# Designing a minibinder against a PBP domain-containing protein

The starting design is a 64-residue minibinder whose three helices lie against a PBP domain-containing protein from Gammaproteobacteria. All structures and binding effects described here are computational predictions, with no experimental measurements behind them.

Target sequence: MTAVCFLLIPGVVWSTENFIVNSNVSQEISSSELRSIFSMRRRTWQDGSAIHVFVLPDQHPVHKSFCKNALGIFSHRLRKTWNRLVFTGTGQAPIEVDSIEEMRSRVMNTPGAIGYAPLQTKDQKNEE

Starting binder: SLEEYIDELEEKMPPDYFPELEEEYMEMIMKEGPSKLSDEEMGKKMLEFLSKKYEEYKKEKLNQ

Predicted starting complex, target first:
Amino acid sequence: MTAVCFLLIPGVVWSTENFIVNSNVSQEISSSELRSIFSMRRRTWQDGSAIHVFVLPDQHPVHKSFCKNALGIFSHRLRKTWNRLVFTGTGQAPIEVDSIEEMRSRVMNTPGAIGYAPLQTKDQKNEE
Amino acid sequence: SLEEYIDELEEKMPPDYFPELEEEYMEMIMKEGPSKLSDEEMGKKMLEFLSKKYEEYKKEKLNQ
């Protein structure tokens, strides 16, 4: 009885549930697929349409939290991945937005878009 | 510094390795529970991961 399954505790944030997509994106997105999309190595949805990836700035706390908790990588390391794609001409960086409000607006208004935001403002960080 | 060592290891590895290594590293971290890891612990795990992959790469090249 020495094993404590703390990794099975429901209190762990479900990282794949933090992303948001445009309403025209109907496919399911697995955790591994999410990582490929935000690493900018996957450029099309299953139906062949283009993926439009939106991110907050590297230093934004929500961006850092998403990278760590949903993708499993530091934001500065992910930036290096994007920089290498751009430098080698094999890909491009995501589209940068400057606020969560802009993130939601751009994702909802751009077919094929994906981004992230805090879950429905449950106020787990802020009590306002 | 830890970040400098990580950067140096990355520069020694072929660029073709990065997509697979990055995916494998991220999956490892997600299984460990990233919210329970300090930033320093995550950095040490990256260094350990890359060091192991670099040694495997060197052995494969030397044993061909």
């Amino acid at each position: 009885m020495t094993a404590v399954c703390f990794l099975l505790i429901p209190g762990v944030v479900w990282s794949t549930e933090n992303f948001i997509v445009n309403s025209n994106v109907s496919q399911e997105i697995s955790s591994s697929e999410l990582r490929s999309i935000f690493s900018m190595r996957r450029r099309t949805w299953q139906d062949g349409s283009a993926i439009h990836v939106f991110v907050l700035p590297d230093q934004h706390p929500v961006h850092k939290s998403f990278c760590k908790n949903a993708l499993g990588i530091f934001s500065h390391r992910l930036r290096k991945t994007w920089n290498r794609l751009v430098f080698t001409g094999t890909g491009q960086a995501p589209i940068e937005v400057d606020s969560i409000e802009e993130m939601r607006s751009r994702v909802m208004n751009t077919p094929g878009a994906i981004g992230y935001a805090p879950l429905q403002t449950k106020d787990q960080k802020n009590e306002e | 510094s830890l970040e400098e060592y990580i950067d140096e290891l990355e520069e020694k590895m072929p660029p073709d390795y990065f997509p697979e290594l990055e995916e494998e590293y991220m999956e490892m971290i997600m299984k460990e529970g990233p919210s329970k890891l300090s930033d320093e612990e995550m950095g040490k795990k990256m260094l350990e991961f890359l060091s192991k992959k670099y040694e495997e790469y060197k052995k494969e090249k030397l044993n061909q």

On binder helix 1, E3, D7 and E10 form salt bridges with target R77, and the last two also reach target K80. Helix 2 runs from F18, beside target R84, through E22, paired with target R41, to Y25, M26, I29 and M30, which cover target residues 69 to 73. The following loop and helix 3 meet target K68, N69 and F74. Each design below is made from and compared with the template, meaning the best design so far. Mutations always refer to the binder.

1. What does M26R, in helix 2, do? It is predicted to diminish binding. Methionine packs against target R35, L71 and I73. Arginine gains hydrogen bonds to target S39 and the L71 backbone, but brings positive charge close to target R35 and R41, and binder E22 loses its salt bridge. Repulsion probably outweighs the new bonds.

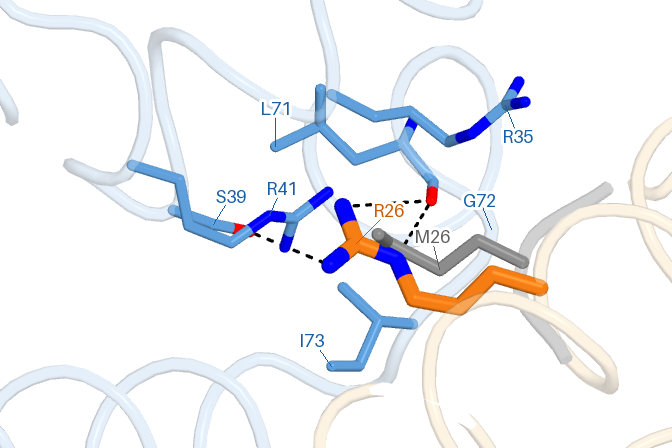
M26R is shown with target R35, S39, R41, L71 and I73, with the old side chain gray, the new one orange and target residues blue. Each close-up shows one of several predicted models, with close polar atoms joined by dashes; the text goes by what most predictions agree on, which may be fewer bonds.

2. How does E27L+I29V fare? The pair is predicted to be very harmful. In the template's helix 2, E27 only grazes target R35, while I29 rests on target G72. The variant has no reliable docked structure, so contacts cannot explain the loss or assign it to either mutation.

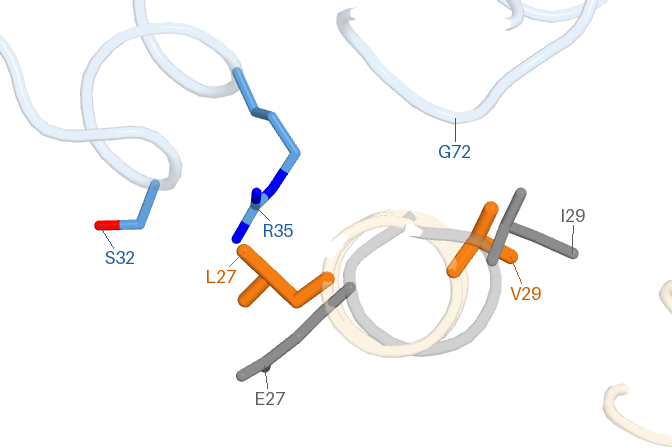
E27L+I29V is overlaid on the template's pose beside target S32, R35 and G72.

3. What follows from E3G+D39H, in helices 1 and 3? Predicted binding diminishes sharply. Glycine gives up E3's hydrogen bond to target H76 and salt bridge to R77. H39 hydrogen-bonds to target S75 but lacks D39's salt bridge to K68, and the binder shifts. Removing acids that face a basic surface is a plausible cause, though their separate effects are unknown.

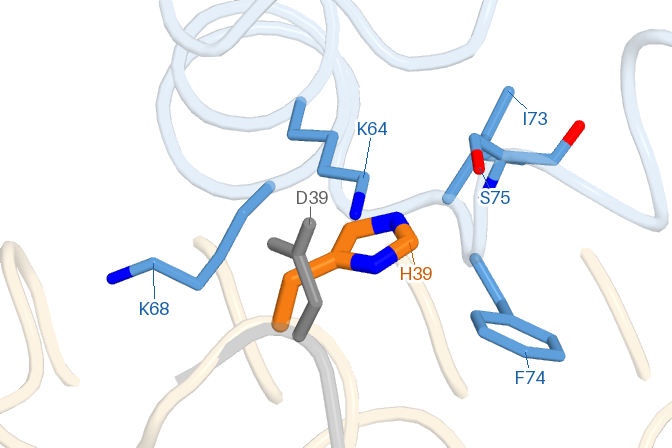
D39H is shown with target K68, F74 and S75, with the old binder overlaid on the new pose.

4. What is the effect of M30F, in helix 2? It is predicted to be very harmful. Methionine lies along target N69, A70, L71 and G72, whereas phenylalanine reaches only N69 and A70. Binder E10, F18 and E22 also lose contacts. A rigid ring may fit this stretch less well than an aliphatic chain.

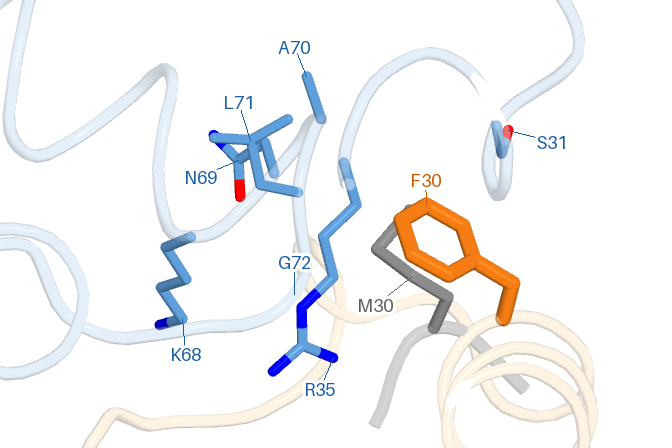
M30F is shown with target N69, A70, L71 and G72.

5. What happens with M26E? Binding is predicted to diminish greatly. Glutamate forms a salt bridge with target R41 but loses methionine's contact with L71, while binder E22 loses its own bridge to R41. Both charges fare poorly at position 26, suggesting that it needs nonpolar packing.

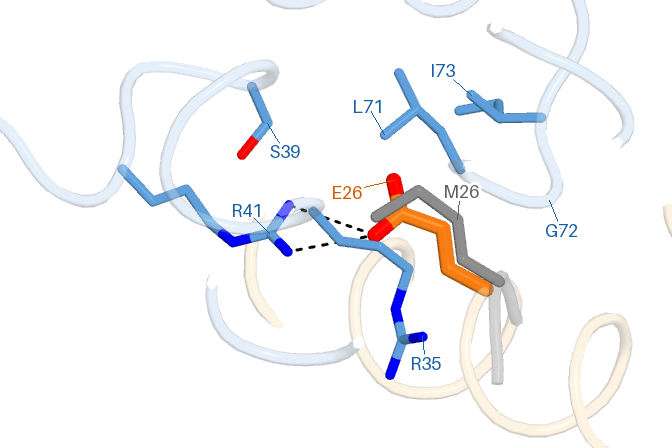
M26E is shown with target R35, R41, L71 and I73.

6. How does F18M+E23L, in helix 2, compare? It is predicted to boost binding and becomes the template. E23 hardly reaches target R35, but leucine packs against R35 and R41, and binder E27 now settles against R35 too. M18 touches target R84 more lightly than phenylalanine did, and E22 loses its salt bridge. Leucine may help by covering the arginines' hydrocarbon stems, although neither mutation is tested alone.

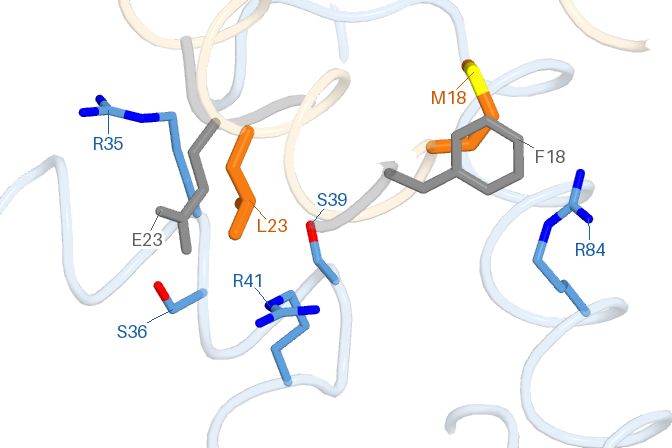
F18M+E23L is shown with target R35, R41 and R84.

7. What does E22V do in the same helix? It is predicted to be helpful and is carried forward. Glutamate packs on target I73 and hydrogen-bonds to T81, while valine only brushes them. The contacts do not explain the gain. Possibly an acid no longer paired with target R41 is costly to bury.

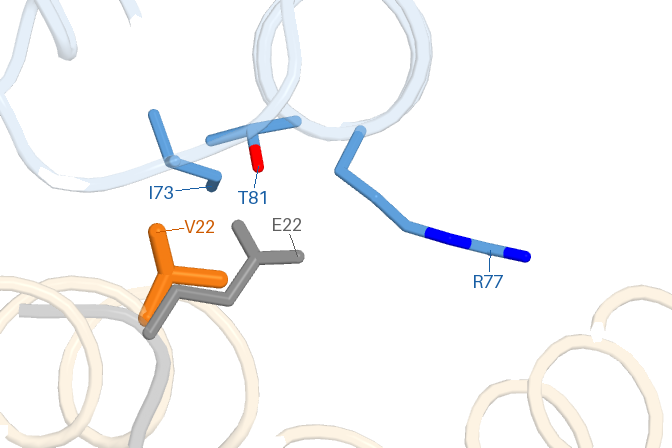
E22V is shown with target I73, R77 and T81.

8. What comes of L23F+E27M? These mutations are predicted to diminish binding severely. They replace the leucine lying on target R35 and R41 and the glutamate at the edge of R35. No dependable complex emerges, leaving it unclear whether the ring, the lost acid or both are responsible.

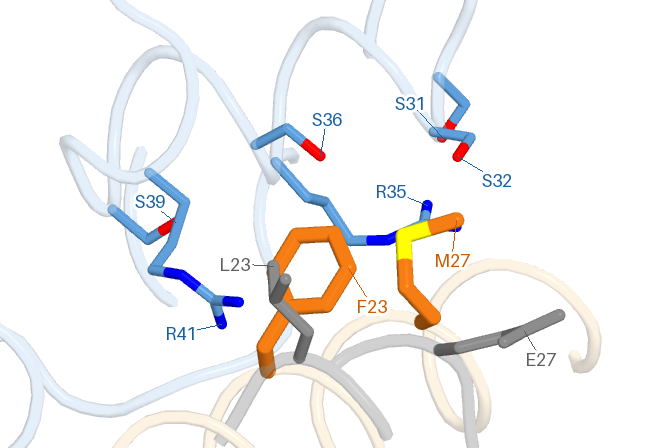
L23F+E27M is overlaid on the template's pose beside target R35, S39 and R41.

9. How does M26Y+P34R, in helix 2 and the following loop, perform? It is predicted to be highly harmful. In the template, M26 sits on target R35, L71 and I73, and P34 on target K68 and N69. Tyrosine could crowd its site and arginine could repel K68, but the variant's placement is too uncertain to tell.

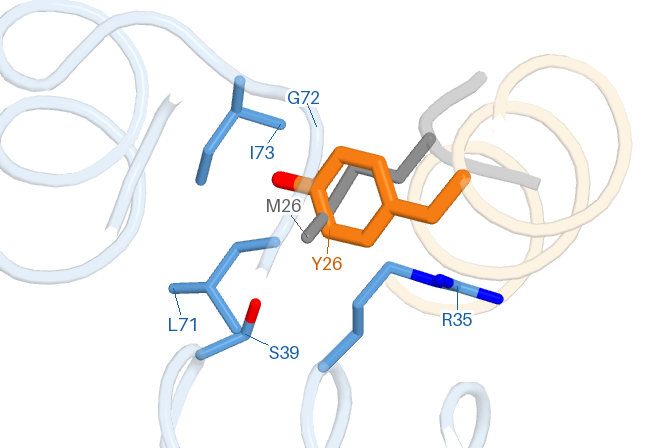
M26Y is shown with target R35, L71 and I73.

10. What is the result of I29Y+M30H? Predicted binding diminishes. Tyrosine keeps isoleucine's contact with target G72. Histidine hydrogen-bonds to target R35 but leaves the N69 to G72 stretch that methionine covers, and binder Y25 and P34 lose contacts too. That lost coverage may matter more than the contacts gained near target K80, R84 and T88.

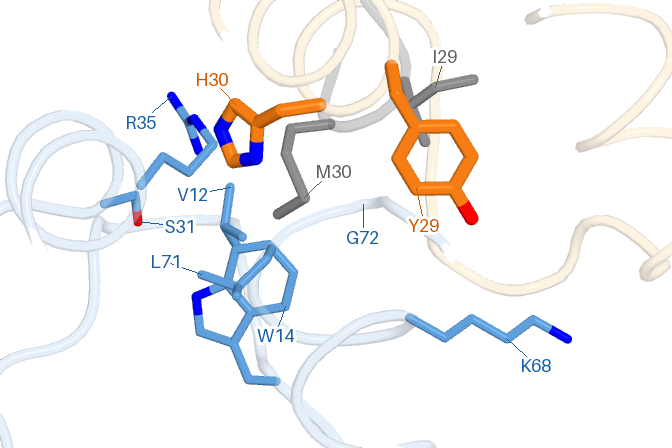
I29Y+M30H is shown with target R35, L71 and G72.

11. What about E27Y+L37T? A large drop in binding is predicted. Template E27 is just within reach of target R35, and L37, in the loop, makes a backbone hydrogen bond to target K68. Threonine could in principle keep such a bond, but the variant has no trustworthy pose and the cause stays open.

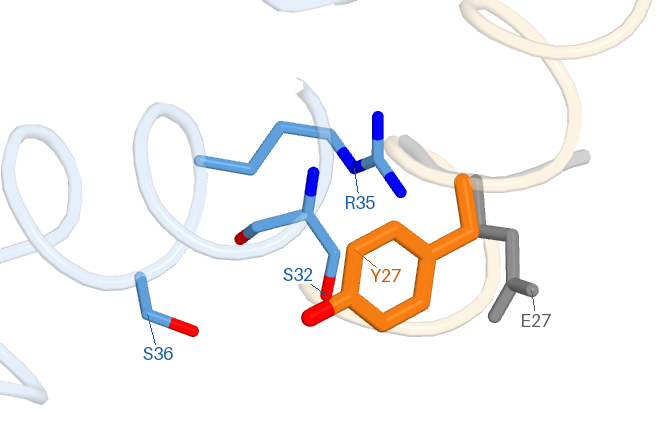
E27Y is overlaid on the template's pose beside target S32, R35 and S36.

12. Where does I29Y+M42S lead? It is predicted to diminish binding greatly. Y29 again rests on target G72. In helix 3, M42 spans target K68, I73 and F74, while the short, polar serine reaches only F74. Lost packing is a likely contributor, but tyrosine may share the blame, since both Y29 designs lose the contacts of binder Y25 with target I73 and binder P34 with target K68.

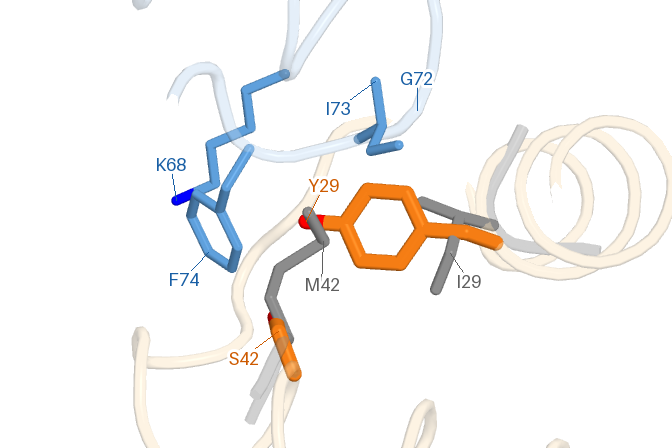
I29Y+M42S is shown with target K68, G72, I73 and F74.

13. What does E10F+L23I do? The combination is predicted to be harmful. In helix 1, phenylalanine trades E10's salt bridge with target R77 for packing on K80 and a backbone hydrogen bond to R84. Isoleucine keeps leucine's contact with target R41 but touches S36 instead of R35. Either the missing charge or the altered shape could account for the result.

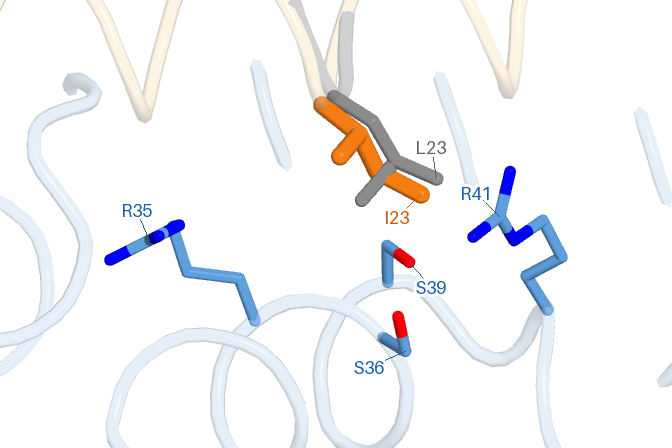
L23I is shown with target R35, S36 and R41.

14. How does P15T+M18Q, early in helix 2, turn out? It is predicted to diminish binding. P15 skims target R84, and threonine makes no consistent contact. Glutamine packs on R84, as methionine does in the template, and adds a hydrogen bond. These contacts offer little explanation, though proline may help shape the start of the helix.

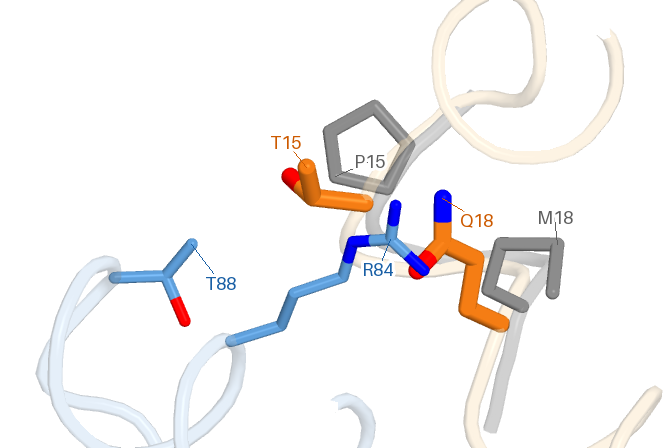
P15T+M18Q is shown with target R84 and T88.

15. What is the effect of P19L+M30I? It is predicted to boost binding, and both mutations join the template. Leucine, like proline, packs on target R41. Isoleucine keeps methionine's contacts with target A70, L71 and G72 while releasing R35 and N69. Binder P15 now meets target T88, E20 meets R41, and E27 meets R35. Helix 2 may seat better overall, but neither mutation can be credited alone.

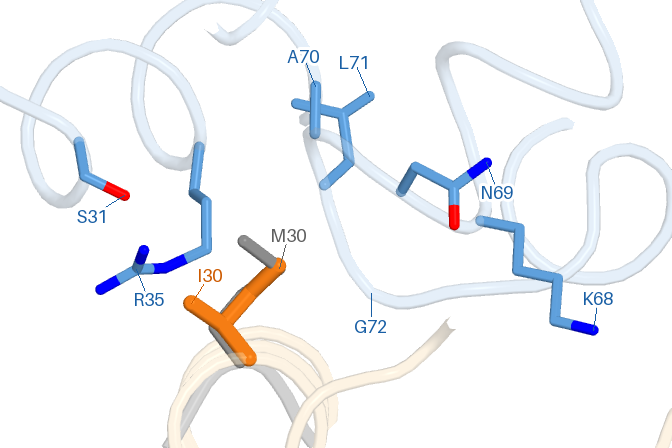
M30I is shown with target R35, N69, A70, L71 and G72.

16. What does G43N, in helix 3, do? It is predicted to be harmless, leaving binding about the same, and is not carried forward. Glycine and asparagine both make only glancing contact with target F74, which suggests a peripheral position.

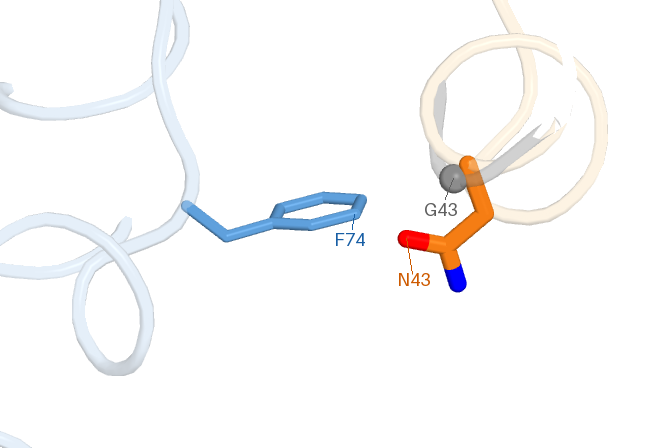
G43N is shown with target F74.

17. How does L19I+E27M fare? It is predicted to be very harmful. Template L19 packs on target R41 and E27 on target R35, and the variant cannot be placed reliably. Every design replacing E27 ends this way, hinting that an acid near R35 matters, but each also carries another mutation.

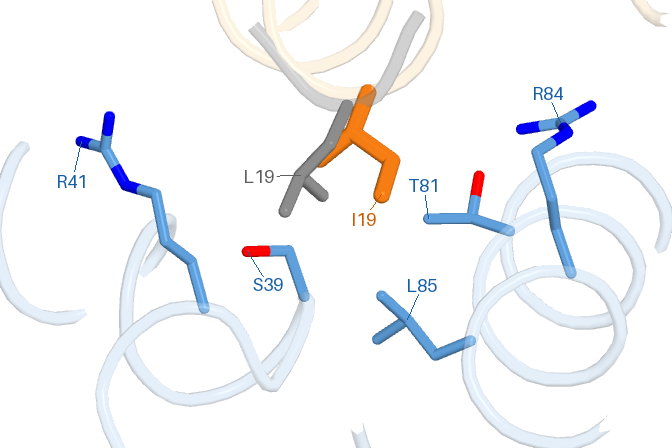
L19I is overlaid on the template's pose beside target R41, R84 and L85.

The best design overall is design 15, carrying F18M+P19L+E22V+E23L+M30I. It is predicted to bind far better than the starting design, and its interface is modelled with confidence.

Final binder: SLEEYIDELEEKMPPDYMLELVLEYMEMIIKEGPSKLSDEEMGKKMLEFLSKKYEEYKKEKLNQ

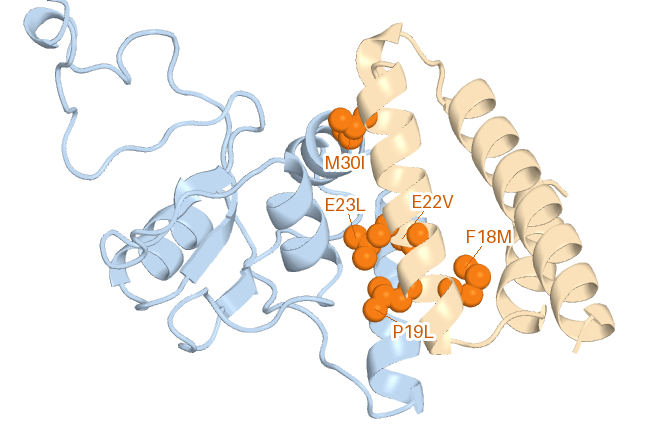
The final complex shows the target in pale blue, the binder in pale orange, and side chains that differ from the start as orange spheres.

The predictions favor a binder with a nonpolar center and acidic edges. At the center, M26 covers target R35, L71 and I73, supported by binder Y25, I29, I30 and M42 along target A70 to F74. Positions 19 and 23 carry leucines against the target's R41 and R35 region, while M18 and P15 lie on target R84. These preferences come mostly from paired mutations, whereas the benefit of a small, nonpolar valine at position 22 is seen in isolation.

Around the edges, the predictions favor keeping E3, D7 and E10 opposite target R77, K80 and R84, D39 opposite target K68, and E20 opposite target R41. E27 beside target R35 also appears worth keeping, while position 43 tolerates asparagine. The clearest things to avoid are a charge of either sign at position 26 and phenylalanine at 30. Paired mutations also counsel caution over rings at 23, 26 and 29, histidine at 30, and a short side chain at 42. On this target, a new hydrogen bond or salt bridge is not predicted to make up for lost central packing.